Scientist: The target is a DUF3969 family protein from Hymenobacter: MSAPFRLVLDASSYKQLVLALSEDASATFLQQPSDLPHHQKELLLSRHQAEAILDALEDLLCIKGITNGEINAYGMWLEPLINLINEPLQD

The starting nanobody, numbered sequentially along its chain, is: QVQLQESGGGLVQAGGSLRLSCAASGTIDGILGMGWYRQAPGKEREFVATIFYYRRIKYADSVKGRFTISRDNAKNTVYLQMNSLKPEDTAVYYCAVLRRSISGGSRLELYWGQGTQVTVSS

Co-folded model of the target and the binder:
């Protein structure tokens, strides 16, 4: 069994993540982060949970983040969150 | 500027197959994903399939099991294999590239091909 996947976010990114996934019932594990210094939040996730978050965000980007052939404000809002989660998943 | 060259569209009978290709050139560093959208007359452009740089693949529910997206990284080319085609698949198919600009502080850029017509007759 691998170590937990550790996701460290600043408080604003954490709020964005919770808001983006607020209607996803499978994401309730996001509701209890640990507090760290310098306004940061820590989430300890299984790799499966981290991949589920990324999958949900990418679905939102593809389906709702593009309007009339342009990346809309929602898509631009999602993209930094996708990067934050995707980057550590790259072994 | 990314340039997209699409090919592979055409007329096919229901149940048939087509393979679309889209080659990206120009400023191709920073590509996050490549994919396909489609637009039928009188409808909004809708998502079909995307393959992200790290091999995550997404499909619209209406095409799952029938369409397969793949990518040739050496050629910066994405393919859409479309099997078991139905008349409702009739649309102009657009290649899309999502790119992150490295010079402007992580801005997303979305590039489109000119589109290729796919017509599925009954």
């Amino acid at each position: 069994m691998s170590a937990p996947f550790r996701l460290v976010l600043d408080a604003s990114s954490y709020k964005q993540l919770v808001l983006a996934l607020s209607e996803d019932a499978s994401a309730t594990f996001l509701q209890q982060p640990s507090d760290l210094p310098h306004h940061q939040k820590e989430l300890l996730l299984s790799r499966h949970q981290a991949e589920a978050i990324l999958d949900a965000l990418e679905d939102l980007l593809c389906i709702k983040g593009i309007t009339n052939g342009e990346i809309n404000a929602y898509g631009m809002w999602l993209e930094p969150l996708i990067n934050l989660i995707n980057e550590p998943l790259q072994d | 500027q990314v340039q997209l060259q699409e090919s592979g569209g055409g007329l096919v009978q229901a149940g048939g197959s087509l393979r679309l290709s889209c080659a990206a050139s120009g400023t191709i560093d920073g590509i996050l994903g490549m994919g396909w959208y489609r637009q039928a007359p009188g409808k909004e452009r809708e998502f079909v399939a995307t393959i992200f740089y790290y091999r995550r693949i997404k499909y619209a529910d209406s095409v799952k099991g029938r369409f397969t997206i793949s990518r040739d990284n050496a050629k910066n080319t994405v393919y859409l294999q479309m099997n078991s085609l139905k008349p409702e698949d009739t649309a102009v198919y657009y290649c899309a590239v999502l790119r992150r600009s490295i010079s402007g502080g992580s801005r997303l850029e979305l590039y489109w091909g000119q589109g290729t017509q796919v017509t599925v007759s009954s």

Colleague: All structures and binding changes here come from computer predictions, not measurements.

Scientist: What do F52Y and L110F do together in the nanobody?

Colleague: The pair is predicted to be deleterious. Originally, F52 in CDR2 rests against target E58 and C62, and L110 in CDR3 against target I66, E70 and I71. Both substitutions enlarge an interface side chain, but the variant cannot be placed reliably, so the cause is unclear.

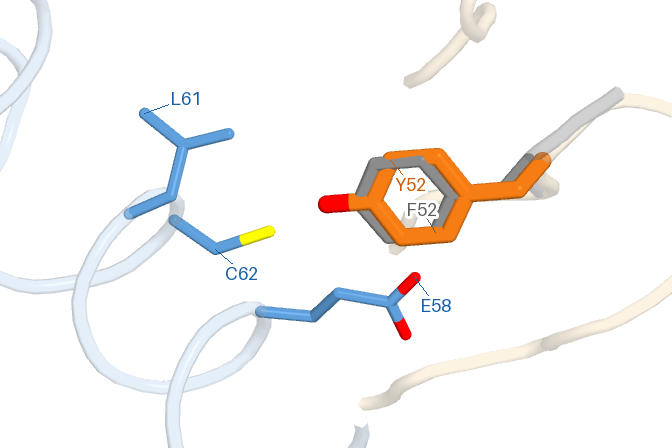
F52Y, with the variant overlaid on the earlier pose near target E58, L61 and C62, showing the old side chain in gray, the new in orange and target residues in blue. Each close-up shows one of several predicted models, with close polar atoms joined by dashes; some don't hold up in repeat predictions, and the text doesn't count them.

Scientist: How about Y53D with S106E?

Colleague: Predicted binding is stronger, and this becomes the running best. In CDR2, Y53 has no stable contact, while D53 grazes target N86. In CDR3, S106 brushes target E79, and E106 brushes E79 and N83. Binder Y54 loses target Q90, and binder R55 now lies near the like-charged target R47. These changes don't explain the gain.

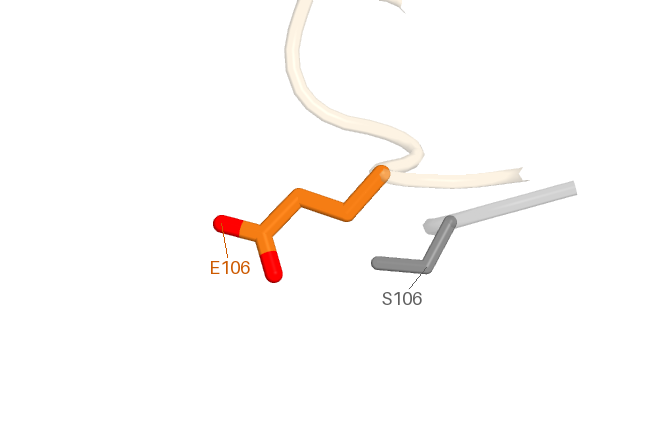
S106E, with no target residue near enough to draw.

Scientist: On that background, what about L32F and R56Q?

Colleague: The predicted effect is negative. Binder R56 lies against target L54 and forms a salt bridge with target E58, whereas neutral Q56 only skims that area. Binder K58 also loses its bridge to E58. In CDR1, residue 32 trades a faint contact with target N86 for one with L61. Lost charge pairing is a plausible cause, though L32F may contribute.

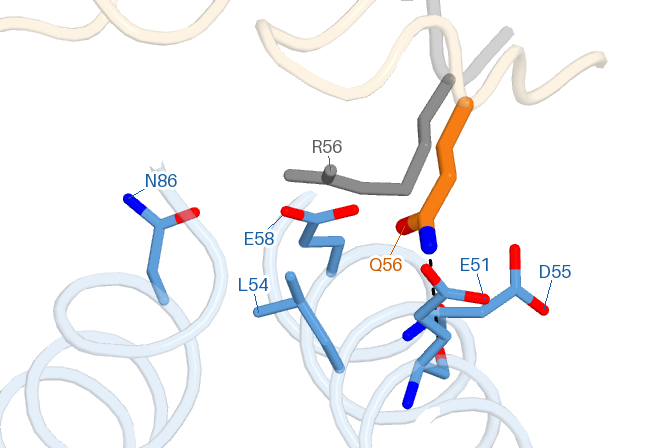
R56Q near target E51, L54, D55, E58 and N86.

Scientist: And R55K with R100N?

Colleague: That variant is predicted to be neutral, so the running best stands. In CDR2, K55 keeps a positive charge near target R47. In CDR3, N100 hydrogen-bonds to target N83 just as R100 does, suggesting that an amide can fill this role.

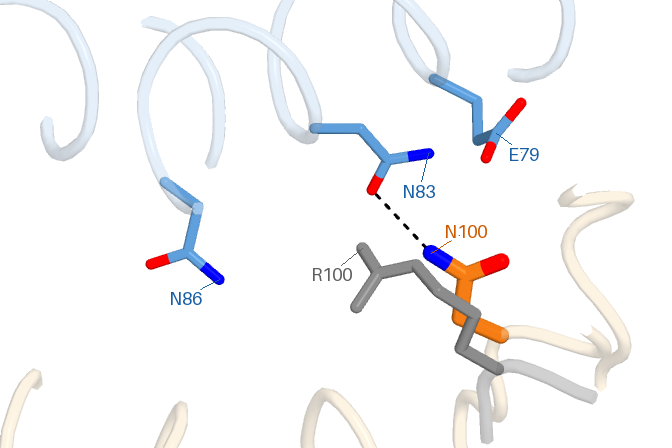
R100N near target E79, N83 and N86.

Scientist: What happens with R56K and L110I?

Colleague: Predicted binding is weaker. Binder K56 forms salt bridges with target D55 and E58 but gives up arginine's contact with target L54. Binder I110 keeps leucine's partners, target I66, E70 and I71, while binder T50 loses target C62. Positive charge alone may not suffice at 56, but the isoleucine's shape could also matter.

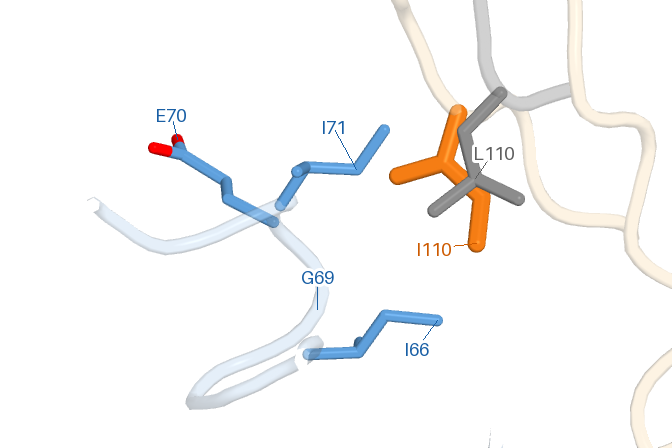
L110I near target I66, G69, E70 and I71.

Scientist: What about R55I together with R56E?

Colleague: This is predicted to be strongly deleterious, and no reliable pose emerges. R55I removes a positive charge near target R47, while R56E replaces a salt-bridge partner of target E58 with an acid. Repulsion from that acidic surface is a reasonable inference, though there are no new contacts to confirm it.

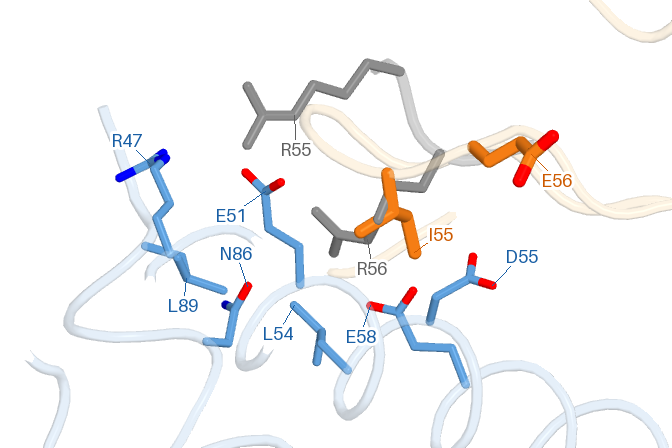
R55I and R56E, with the variant overlaid on the earlier pose near target R47, E51, L54, D55, E58, N86 and L89.

Scientist: And R56G by itself?

Colleague: The predicted effect is negative. Glycine has no side chain to reach target L54 or pair with target E58, and both contacts vanish. Binder R55 moves against L54, apparently without compensating. This single substitution shows that the predictions depend on R56 itself.

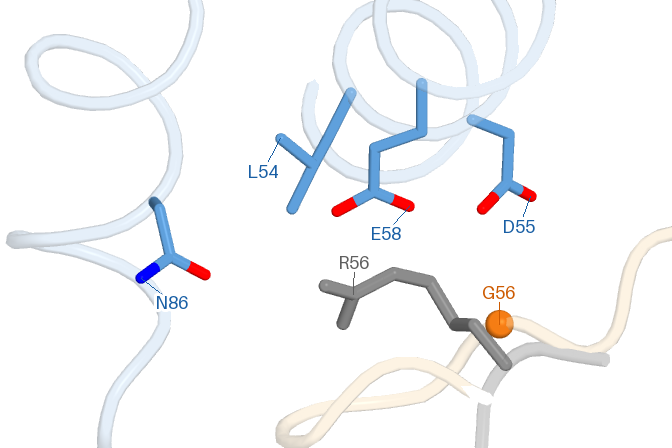
R56G near target L54, D55, E58 and N86.

Scientist: What does F52Y do alone?

Colleague: It weakens predicted binding. Binder Y52 retains target E58 and C62 and adds L61, so lost contacts at this position are not the explanation. Its hydroxyl gains no hydrogen bond to the target, and placing an unpaired polar group beside that largely nonpolar patch may be costly.

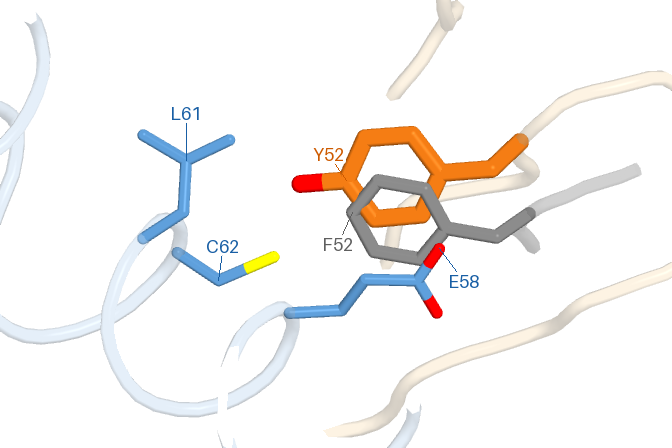
F52Y near target E58, L61 and C62.

Scientist: How does G33F in CDR1 fare?

Colleague: It is predicted to be beneficial and joins Y53D and S106E in the running best. Binder G33 makes no lasting contact, whereas the phenylalanine ring settles against L61 on a target helix. Covering that hydrophobic side chain probably outweighs binder K58's reduced packing against target D59.

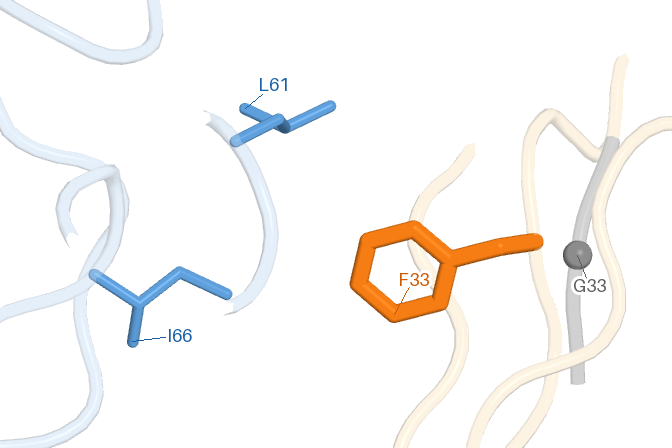
G33F near target L61 and I66.

Scientist: And I57A in CDR2?

Colleague: Predicted binding is essentially unchanged, and the substitution is not kept. Neither isoleucine nor alanine engages the target consistently, although binder R56 and K58 on either side both do.

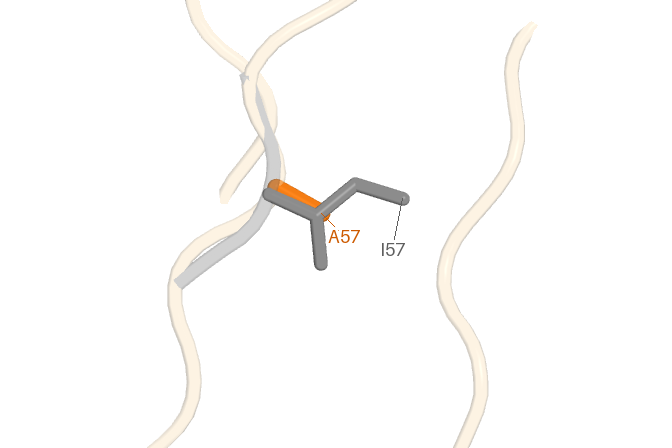
I57A, with no target residue within drawing range.

Scientist: What about R56L?

Colleague: The variant is predicted to be deleterious. In the running best, binder R56 lies against target L54 and E58, forms a salt bridge with E58 and hydrogen-bonds to target N86. Leucine retains only the packing against E58. Binder Y54 and K58 pick up contacts, but these seemingly cannot replace arginine's reach and charged tip.

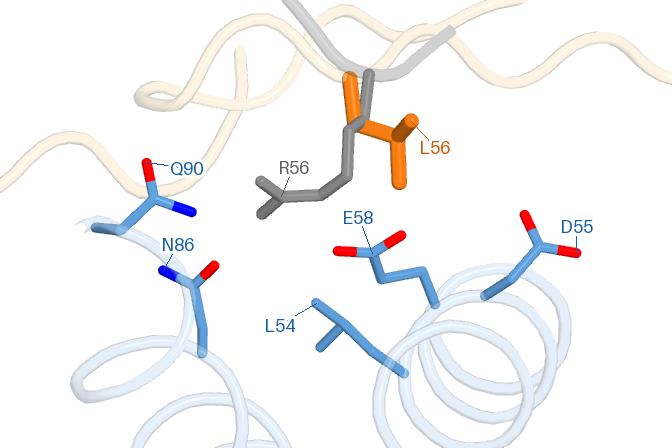
R56L near target L54, D55, E58, N86 and Q90.

Scientist: What comes of R100H with L110F?

Colleague: Predicted binding is much weaker. Binder R100 has a salt bridge to target E79 and a hydrogen bond to target N83, and histidine merely grazes both residues. Binder F110 keeps target I66 and E70 and adds G69. The lost polar bonds, a bulky ring against that target loop, or both could be responsible.

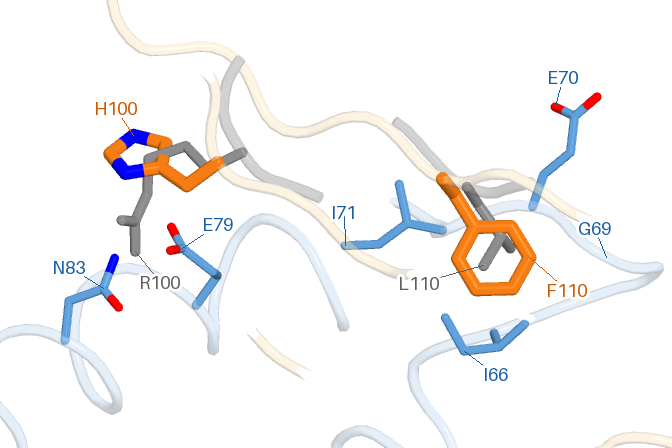
R100H and L110F near target I66, G69, E70, I71, E79 and N83.

Scientist: And R55G with R107P?

Colleague: The predicted effect is positive, so both enter the running best. Binder R55 only brushes target Q90, and G55 has no stable contact; nor does CDR3 residue 107, before or after. Binder Y54, however, now hydrogen-bonds to target E58 and nestles against E58 and N86. Meanwhile binder R56 loses its bond to N86, and binder R100 its bridge to target E79. Flexible glycine or rigid proline may adjust the loops, but their contributions cannot be separated.

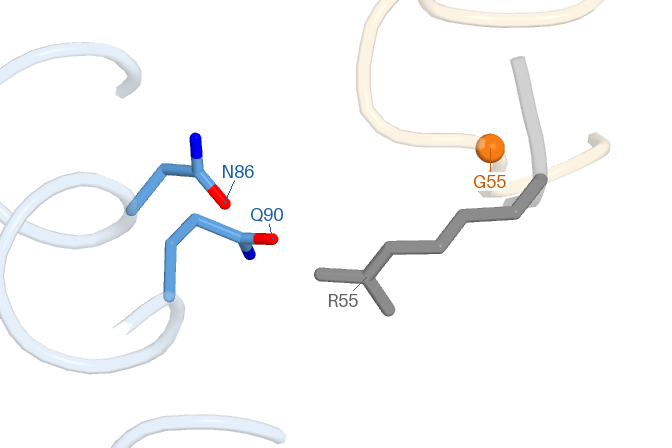
R55G near target N86 and Q90.

Scientist: From there, what do F52R and Y54E do?

Colleague: Together they are predicted to be deleterious. Binder R52 forms salt bridges with target E58 and E79 but loses phenylalanine's contacts with target L61 and C62. Binder E54 hydrogen-bonds to target N86, yet puts a negative charge beside E58, where tyrosine had a hydrogen bond. Binder R56 and K58 each lose a salt bridge too. The new bonds apparently fail to offset these losses.

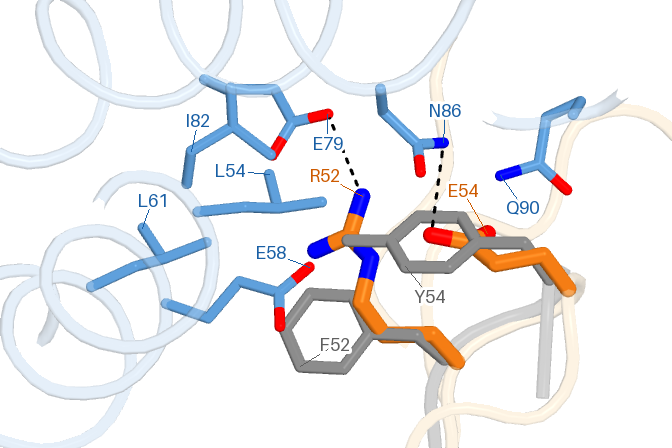
F52R and Y54E near target L54, E58, L61, E79, I82, N86 and Q90.

Scientist: How about Y54P with S101R?

Colleague: Predicted binding falls. Binder Y54's contacts with target E58 and N86 disappear, as do the backbone and side-chain hydrogen bonds from S101 in CDR3 to target E79. Neither replacement finds a stable partner. The pose shifts, taking binder F33 and F52 off target L61, so either lost anchor may help position the nanobody.

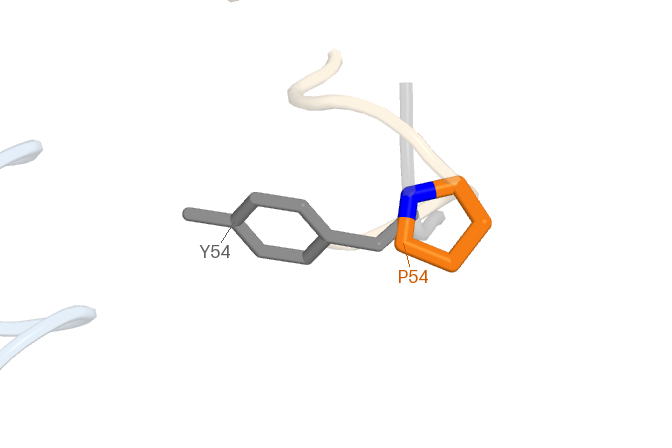
Y54P, with the old binder overlaid on the new pose and no target residue near enough to draw.

Scientist: And Y54N with L110F?

Colleague: The predicted effect is strongly negative. Binder N54 keeps none of tyrosine's contacts, and binder F110 holds target I66 but loses E70. Again the pose shifts, with binder F33 and F52 leaving target L61 and binder R56 leaving target L54. A similar shift accompanies Y54P, which suggests that the tyrosine steadies the pose, though L110F may add to the penalty.

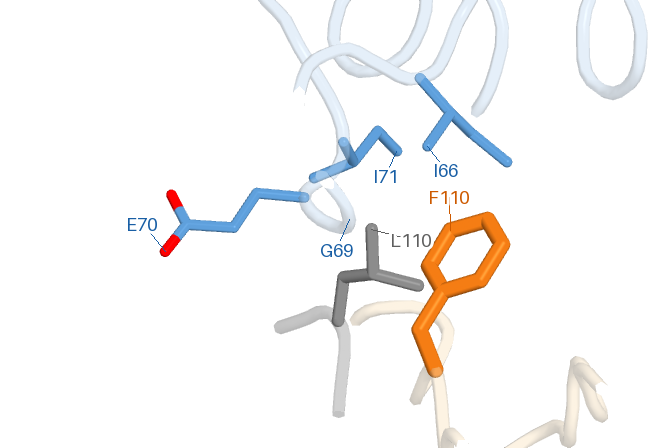
L110F near target I66, G69, E70 and I71.

Scientist: Which design is best overall?

Colleague: The one carrying G33F, Y53D, R55G, S106E and R107P. Its predicted binding is much stronger than the starting nanobody's, and its interface is modelled with confidence: QVQLQESGGGLVQAGGSLRLSCAASGTIDGILFMGWYRQAPGKEREFVATIFDYGRIKYADSVKGRFTISRDNAKNTVYLQMNSLKPEDTAVYYCAVLRRSISGGEPLELYWGQGTQVTVSS

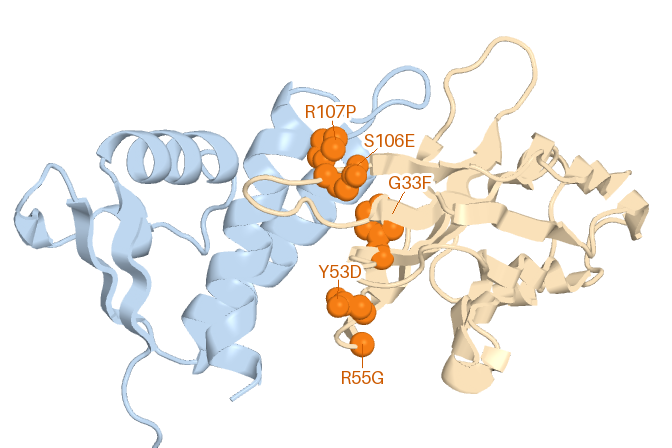
The final complex, with the target pale blue, the binder pale orange and side chains that differ from the start as orange spheres.

Scientist: So what does this target want from a binder?

Colleague: The predictions favor hydrophobic cover over target L61, C62 and I63, supplied by binder F33, F47, F52 and L98. Phenylalanine beats glycine at 33 and tyrosine at 52. Beside this patch, the target's acidic D55, E58 and D59 suit long, positive side chains, binder R56 and K58. Binder Y54 adds a ring and a hydrogen bond at target E58.

In the final model, binder R100 and S101 hydrogen-bond to target N83 and E79 respectively, and asparagine appears tolerable at 100 in an earlier design. Binder Y37, L108, L110 and W112 meet the target loop from I66 to I71.

The predictions argue against replacing binder R56 or adding polarity at binder position 52. They also caution against replacing binder Y54 or L110, although those substitutions only appear in pairs. Changes are better accommodated at binder positions with little direct contact, such as 53, 57, 106 and 107, or where a new hydrophobic side chain can reach uncovered target surface, as at 33.